Substitutions in a minibinder against a HIT family protein

The target was a HIT family protein from Alphaproteobacteria.

Target sequence: MLIDKPIGRLTNFYLLGSIEPDRPAQSLVVPFRHMATLFELNSAEWAELGNALQVAKSFLDPFRPSGWTIGWNVGAIAGQEVFHAHLHVVARFAEEPTAGRGIHALFRTP

Starting binder sequence: MRASARIVEVDGVRWVVFDVERPDRPPVRFLVLPLDGHPAAFRVPAGGEVENPSPENGAELVPFPKQLRDRLLREARELAEEFARLLLEAAR

The predicted pose of the binder on its target:
């Protein structure tokens, strides 16, 4: 049985991992405090984000990605469906069908 | 076991809230945020008003059963006891 797994928590963020046959492998970095977008993060949250990103990446490192696409969907027009800020850390692989296509290709979703 | 589920809006964000009772155990509450691709689930102290989970209010991040992901918003209220059982199994 596959379980969407918590990776861990930090002071200001919690981290989730998602590995799926039909979706890109990714980690999410999610603030505990509610705000819709990254533009509303406070200074302590900004200061911790670098460490949060490293932890999120480390969860995916065992899958030996060839590269990374990292970003936020901000606003419905950019694909945001839940209006609580979350950073996507997406592992990219040379053999994937979309290899070589960047953020625009990853954020064009159903 | 008895469980109920409801959707609660906190600061404009909808949470799915499960209240779970078992005869020989303290009651438990789960809060689930249906984030894109990965619902975030927290076990929190039962009772009281629903609040955003945080380290300071006793919230504990728990695994979310993957088979429930696409069913959460559609089915949780009707099938609250099935959801609660799987959440308890995933959380241990």
């Amino acid at each position: 049985m596959l379980i969407d797994k918590p990776i861990g928590r930090l002071t200001n963020f919690y981290l989730l991992g998602s590995i799926e046959p039909d979706r890109p492998a990714q980690s999410l970095v999610v603030p505990f405090r509610h705000m819709a977008t990254l533009f509303e993060l406070n200074s302590a949250e900004w200061a911790e984000l670098g460490n949060a990103l490293q932890v999120a990446k480390s969860f995916l490192d065992p899958f030996r990605p060839s590269g990374w696409t990292i970003g936020w969907n901000v606003g419905a027009i950019a694909g945001q469906e839940v209006f609580h800020a979350h950073l996507h850390v997406v592992a990219r692989f040379a053999e994937e069908p979309t290899a070589g296509r960047g953020i625009h290709a990853l954020f064009r979703t159903p | 076991m008895r469980a109920s589920a409801r959707i609660v809006e906190v600061d404009g964000v909808r949470w799915v809230v499960f209240d779970v009772e078992r005869p020989d155990r303290p009651p438990v509450r789960f809060l689930v945020l249906p984030l894109d691709g990965h619902p975030a689930a927290f076990r929190v102290p039962a009772g009281g008003e629903v609040e955003n989970p945080s380290p300071e209010n006793g919230a504990e991040l728990v695994p979310f059963p993957k088979q429930l992901r696409d069913r959460l918003l559609r089915e949780a209220r009707e099938l609250a006891e099935e959801f609660a059982r799987l959440l308890l199994e995933a959380a241990r």

Nothing was measured experimentally; all structures and binding effects were computational predictions.

The first mutant changed binder Gln67 to Glu, in the first helix, and seemed in the prediction to bind about as strongly as the starting design. The glutamine only grazed target Met1, and the glutamate had no steady partner. The start remained the reference, meaning the best design so far, on which each mutant was built.

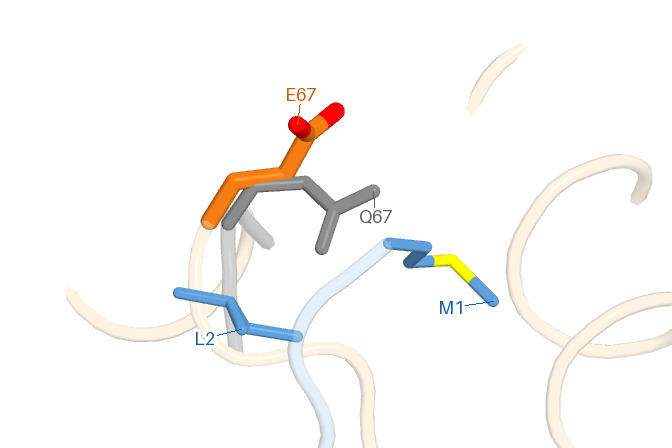
Gln67 to Glu near target Met1 and Leu2, with the old side chain gray, the new one orange and target residues blue. Each close-up shows one of several predicted models, with close polar atoms joined by dashes; only those that persist from model to model count as bonds in the text.

The predicted binding call for Phe42 to Ile, in the binder's fourth strand, was a large loss. The ring had rested against target Tyr14 and Phe32, and the mutant could not be placed reliably. A branched aliphatic group may have suited those aromatic neighbors poorly.

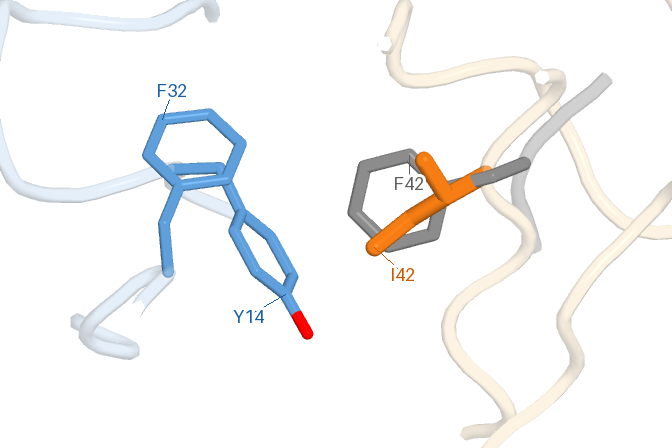
Phe42 to Ile, with target Tyr14 and Phe32.

With Leu33 to Phe, in the binder's third strand, modelled affinity was seemingly lower than the reference's. Leucine had lain against target Val82 and His84, whereas phenylalanine kept neither contact, perhaps because its rigid ring did not fit.

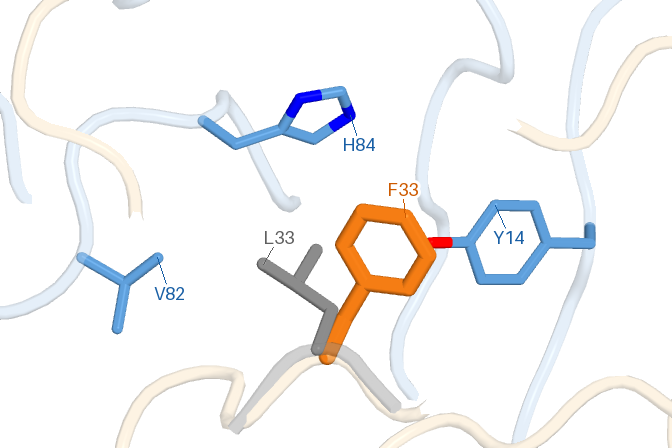
Leu33 to Phe, with target Tyr14, Val82 and His84.

Binder Leu33 to Arg was evaluated next, and the computed call was strongly unfavorable. Arginine touched and hydrogen-bonded to target His84 but lost Val82. The new bond probably could not repay the cost of putting a charge in a nonpolar contact.

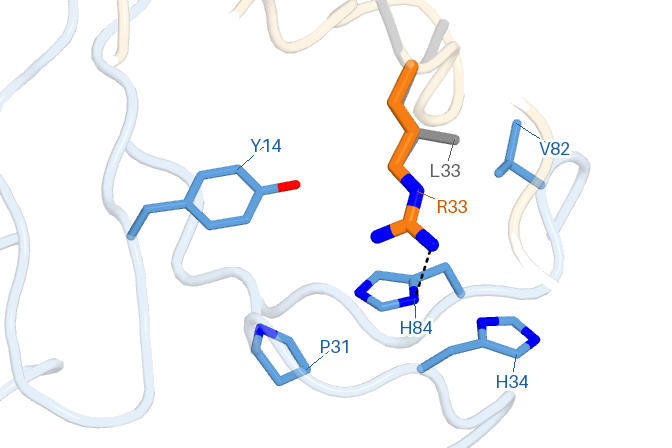
Leu33 to Arg, with target residues including Val82 and His84.

Predicted affinity after binder Phe42 to Tyr stood far below that of the reference. No reliable bound structure emerged. Since isoleucine had also failed, the site by target Tyr14 and Phe32 appeared to prefer a ring without a hydroxyl.

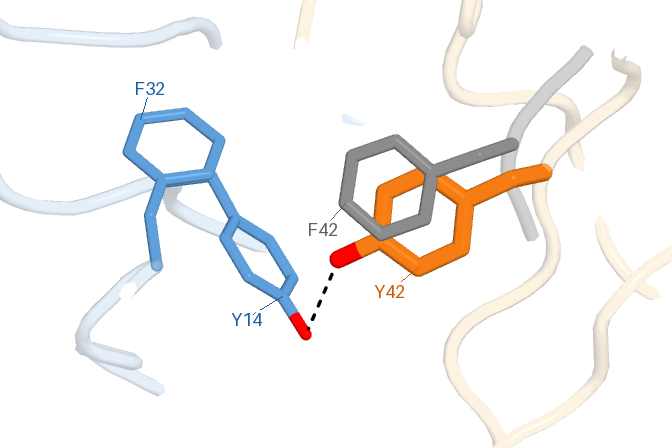
Phe42 to Tyr, with target Tyr14 and Phe32.

The Glu51 to Arg mutant, altered in a binder loop, was predicted to bind more strongly and became the reference. Neither side chain contacted the target steadily, so the benefit was probably indirect: binder Asn52 gained a hydrogen bond to the backbone of target Phe32, and binder Pro63 reached target Lys5.

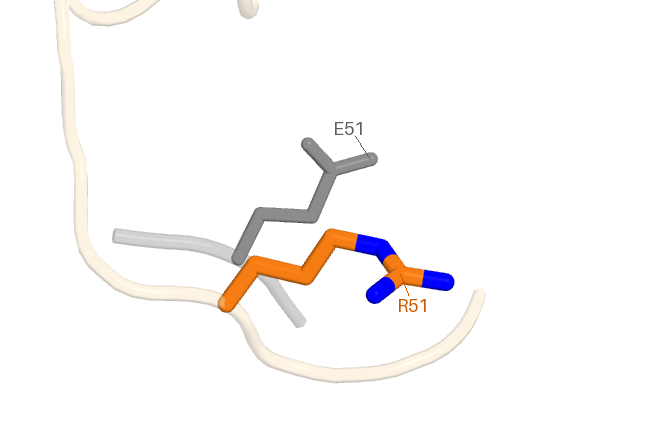
Glu51 to Arg, with no target residue close enough to draw.

For the neighboring binder substitution, Asn52 to Asp, the computed binding call was a large loss. The bond to the target Phe32 backbone disappeared, as did packing against target His34, Lys5 and Met1 elsewhere. Aspartate lacks asparagine's side-chain hydrogen-bond donor, which may explain the broken bond.

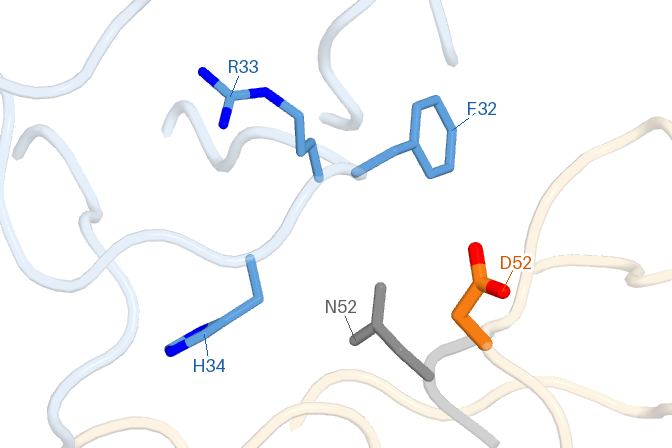
Asn52 to Asp, with target Phe32, Arg33 and His34.

With Pro65 to Ala, in the loop before the binder's first helix, predicted affinity was seemingly far lower. Proline had contacted target Met1, and the mutant's placement was uncertain. Proline restricts backbone rotation, so it may have held this loop in shape.

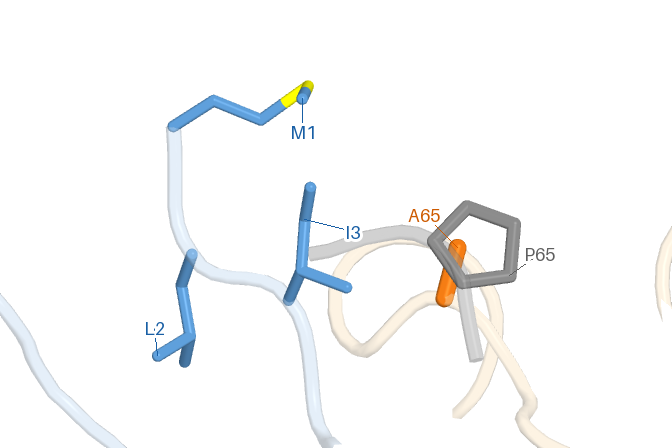
Pro65 to Ala, with target Met1, Leu2 and Ile3.

Phe64 to Ile, in the same binder loop, drew a strongly unfavorable binding prediction. Phe64 had shared a backbone hydrogen bond with target Asp4, and the mutant gave no dependable complex. Isoleucine has the same backbone groups, so that contact did not explain the loss.

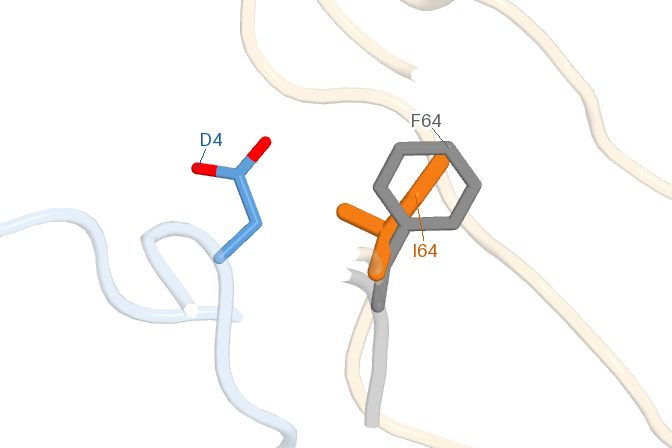
Phe64 to Ile, with target Asp4.

Modelled affinity after Lys66 to Pro, in the binder's first helix, stood below the reference's. Lysine had formed salt bridges with target Asp4 and Glu20 and hydrogen bonds to the backbones of target Leu2 and Ile19. Proline only nestled against target Met1 through Asp4. Its lack of a backbone NH plausibly cost the bond to Leu2.

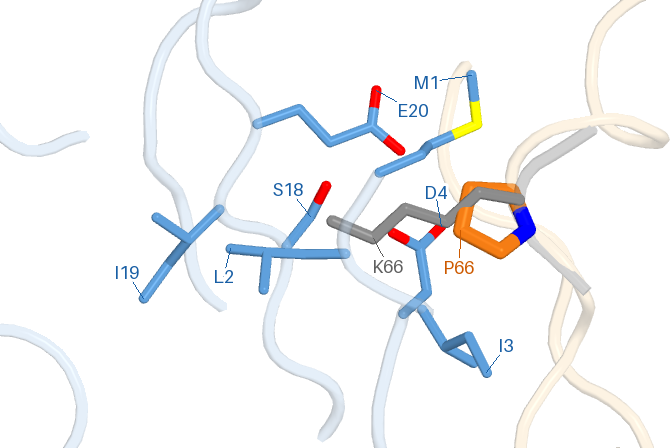
Lys66 to Pro, with target residues including Leu2, Asp4, Ile19 and Glu20.

The binder Asn52 to His mutant seemed, by computation, to bind more strongly, and it became the reference, retaining Arg51. It traded the hydrogen bond to target Phe32 for packing against target His34. That bond was evidently dispensable when a ring could offer a different contact.

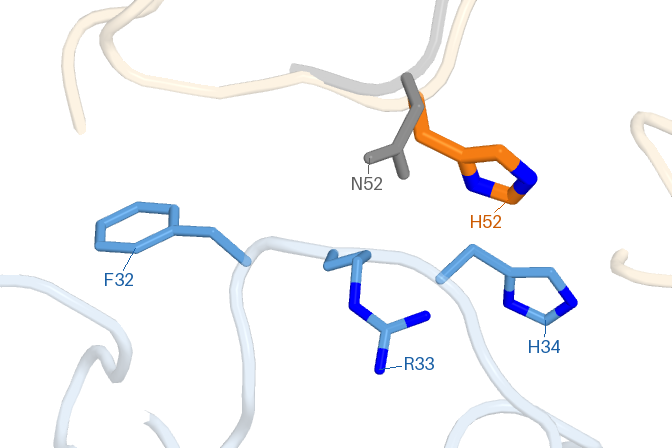
Asn52 to His, with target Phe32, Arg33 and His34.

The predicted binding call for Val13 to Gln, in the binder's second strand, was a loss. Glutamine kept valine's contact with target His34 and bonded to the target Phe83 backbone, but gave up target His84. Binder His38 also lost its bond to the target Gly17 backbone. The new polar contact apparently did not compensate.

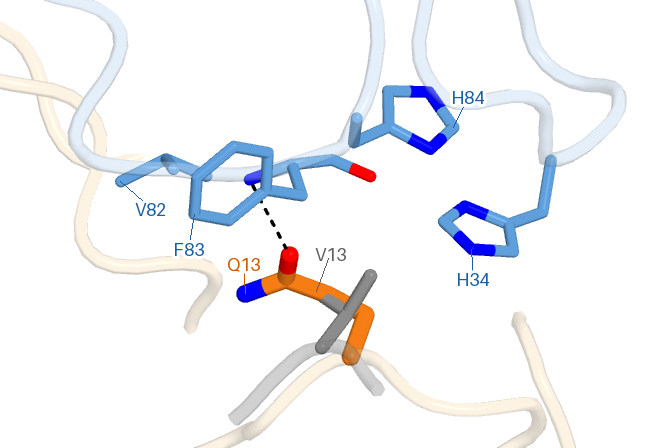
Val13 to Gln, with target His34, Val82, Phe83 and His84.

With Arg25 to Ala, in a binder loop, computed affinity was seemingly about the same. Neither residue engaged the target steadily, which fitted the lack of effect, and Arg25 stayed.

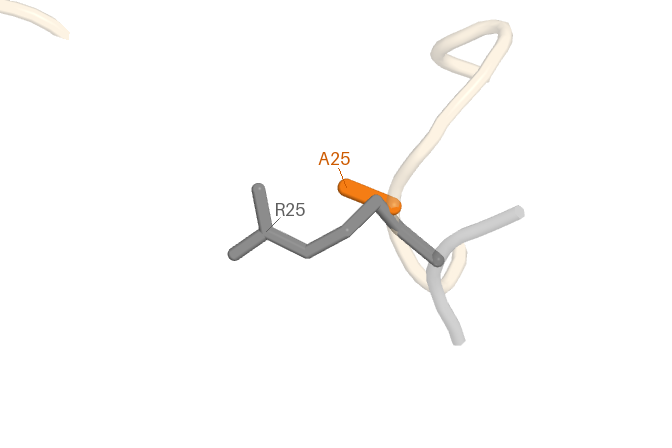
Arg25 to Ala, with no target residue near enough to show.

Pro39 to Phe, in the binder's fourth strand, was evaluated for binding, and the prediction was favorable, making this mutant the reference. Proline had only brushed target Leu16, whereas the new residue's backbone hydrogen-bonded to target Asp4. Binder His38 gained bonds to target Asp4 and Gln26, although some packing against target Leu16 and His84 was lost. Restoring a backbone NH may have mattered more than adding the ring.

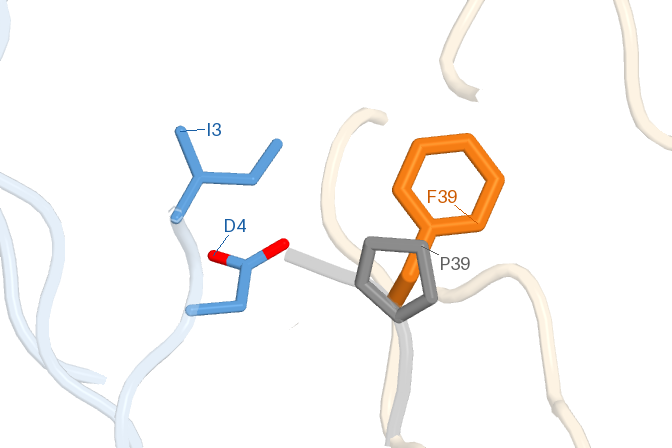
Pro39 to Phe, with target Ile3 and Asp4.

Expected affinity after Leu61 to Val, in a binder loop, stood about level with the reference's. The shorter side chain still met target Pro6 and Tyr14 but no longer reached Leu16, suggesting that this last contact was expendable. Leu61 was retained.

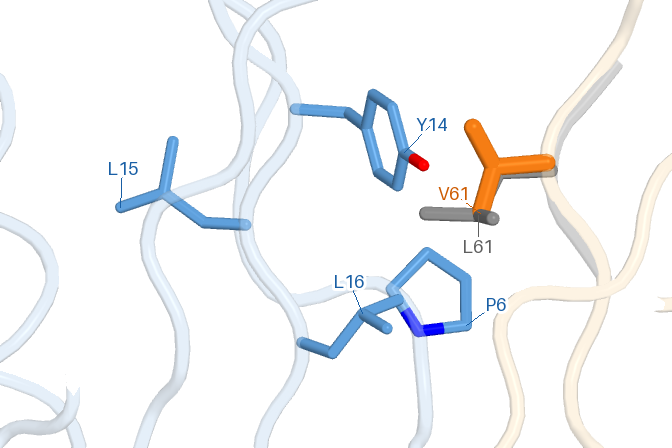
Leu61 to Val, with target Pro6, Tyr14, Leu15 and Leu16.

The binder Leu61 to Tyr mutant seemed in the model to bind far less strongly. Tyrosine kept all of leucine's partners and added packing and a hydrogen bond to the backbone at target Leu15. These contacts did not explain the loss, though crowding or burial of the hydroxyl might.

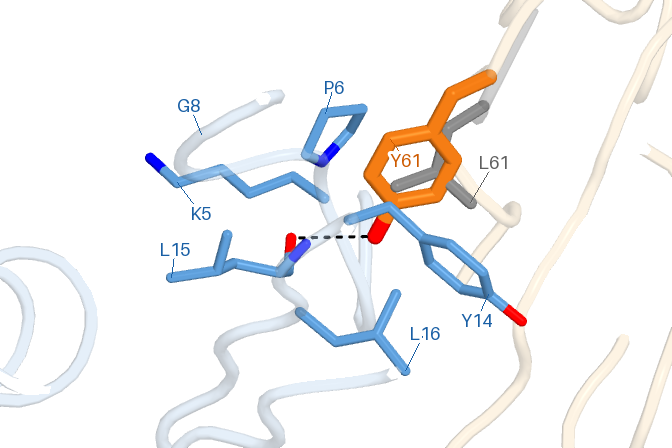
Leu61 to Tyr, with target residues including Pro6, Tyr14, Leu15 and Leu16.

The computed binding call for binder Lys66 to Glu was essentially no change, and lysine stayed. A salt bridge with target Glu20 became a pairing of like charges, while packing against target Met1 and Ile3 survived, as did a backbone hydrogen bond, by then with Met1. Alongside the proline result, this suggested that the backbone mattered more than the charge.

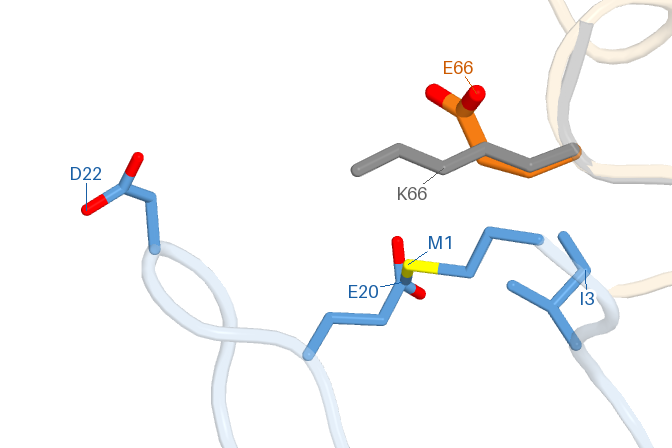
Lys66 to Glu, with target Met1, Ile3, Glu20 and Asp22.

With Asp36 to Gly, in a binder loop, predicted affinity was seemingly about the same, and the substitution was not kept. Glycine removed a negative charge near target Glu81 but also a hydrogen bond to target His86, while the backbone of binder Gly37 gained one to target Arg23. These effects may have cancelled.

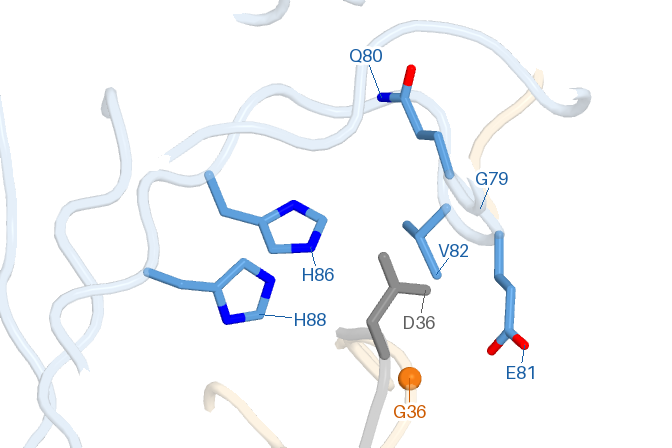
Asp36 to Gly, with target residues including Glu81, Val82 and His86.

The best design combined Pro39 to Phe, Glu51 to Arg and Asn52 to His. It was predicted to bind far better than the start, with a confidently modelled interface.

Final binder sequence: MRASARIVEVDGVRWVVFDVERPDRPPVRFLVLPLDGHFAAFRVPAGGEVRHPSPENGAELVPFPKQLRDRLLREARELAEEFARLLLEAAR

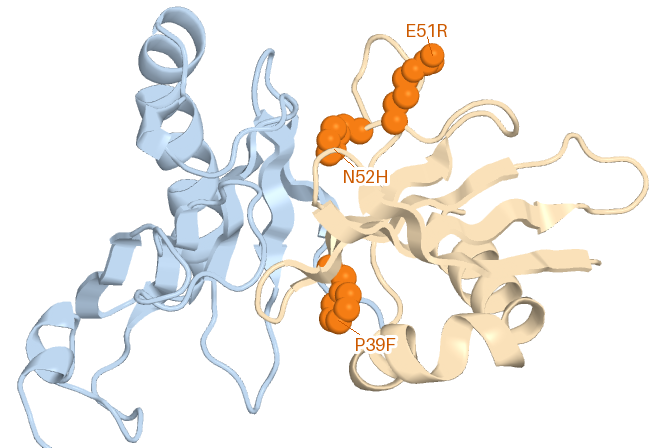
The final complex, with the target pale blue, the binder pale orange and side chains differing from the start as orange spheres.

The predictions favored nonpolar binder side chains of particular shapes: Phe42, rather than isoleucine or tyrosine, against target Tyr14, and leucine or valine at 61 against target Pro6 and Tyr14. They also favored keeping binder Val13 and Leu33. Binder Leu35, against target Leu28, Val30, Val82 and His86, and binder His38, bonded to target Asp4 and Gln26, sat in the interface but were never varied. Near target His34 the preference was for binder His52, with Arg51 beside it.

Along the target's N-terminal segment, the predictions favored backbones able to hydrogen-bond at binder positions 39, 64 and 66, with phenylalanine kept at 64. Proline was favored at 65 but disfavored at 39 and 66. They also argued against aspartate at 52 and against the larger polar replacements tried at 13, 33 and 61, each of which added a hydrogen bond yet lowered predicted affinity.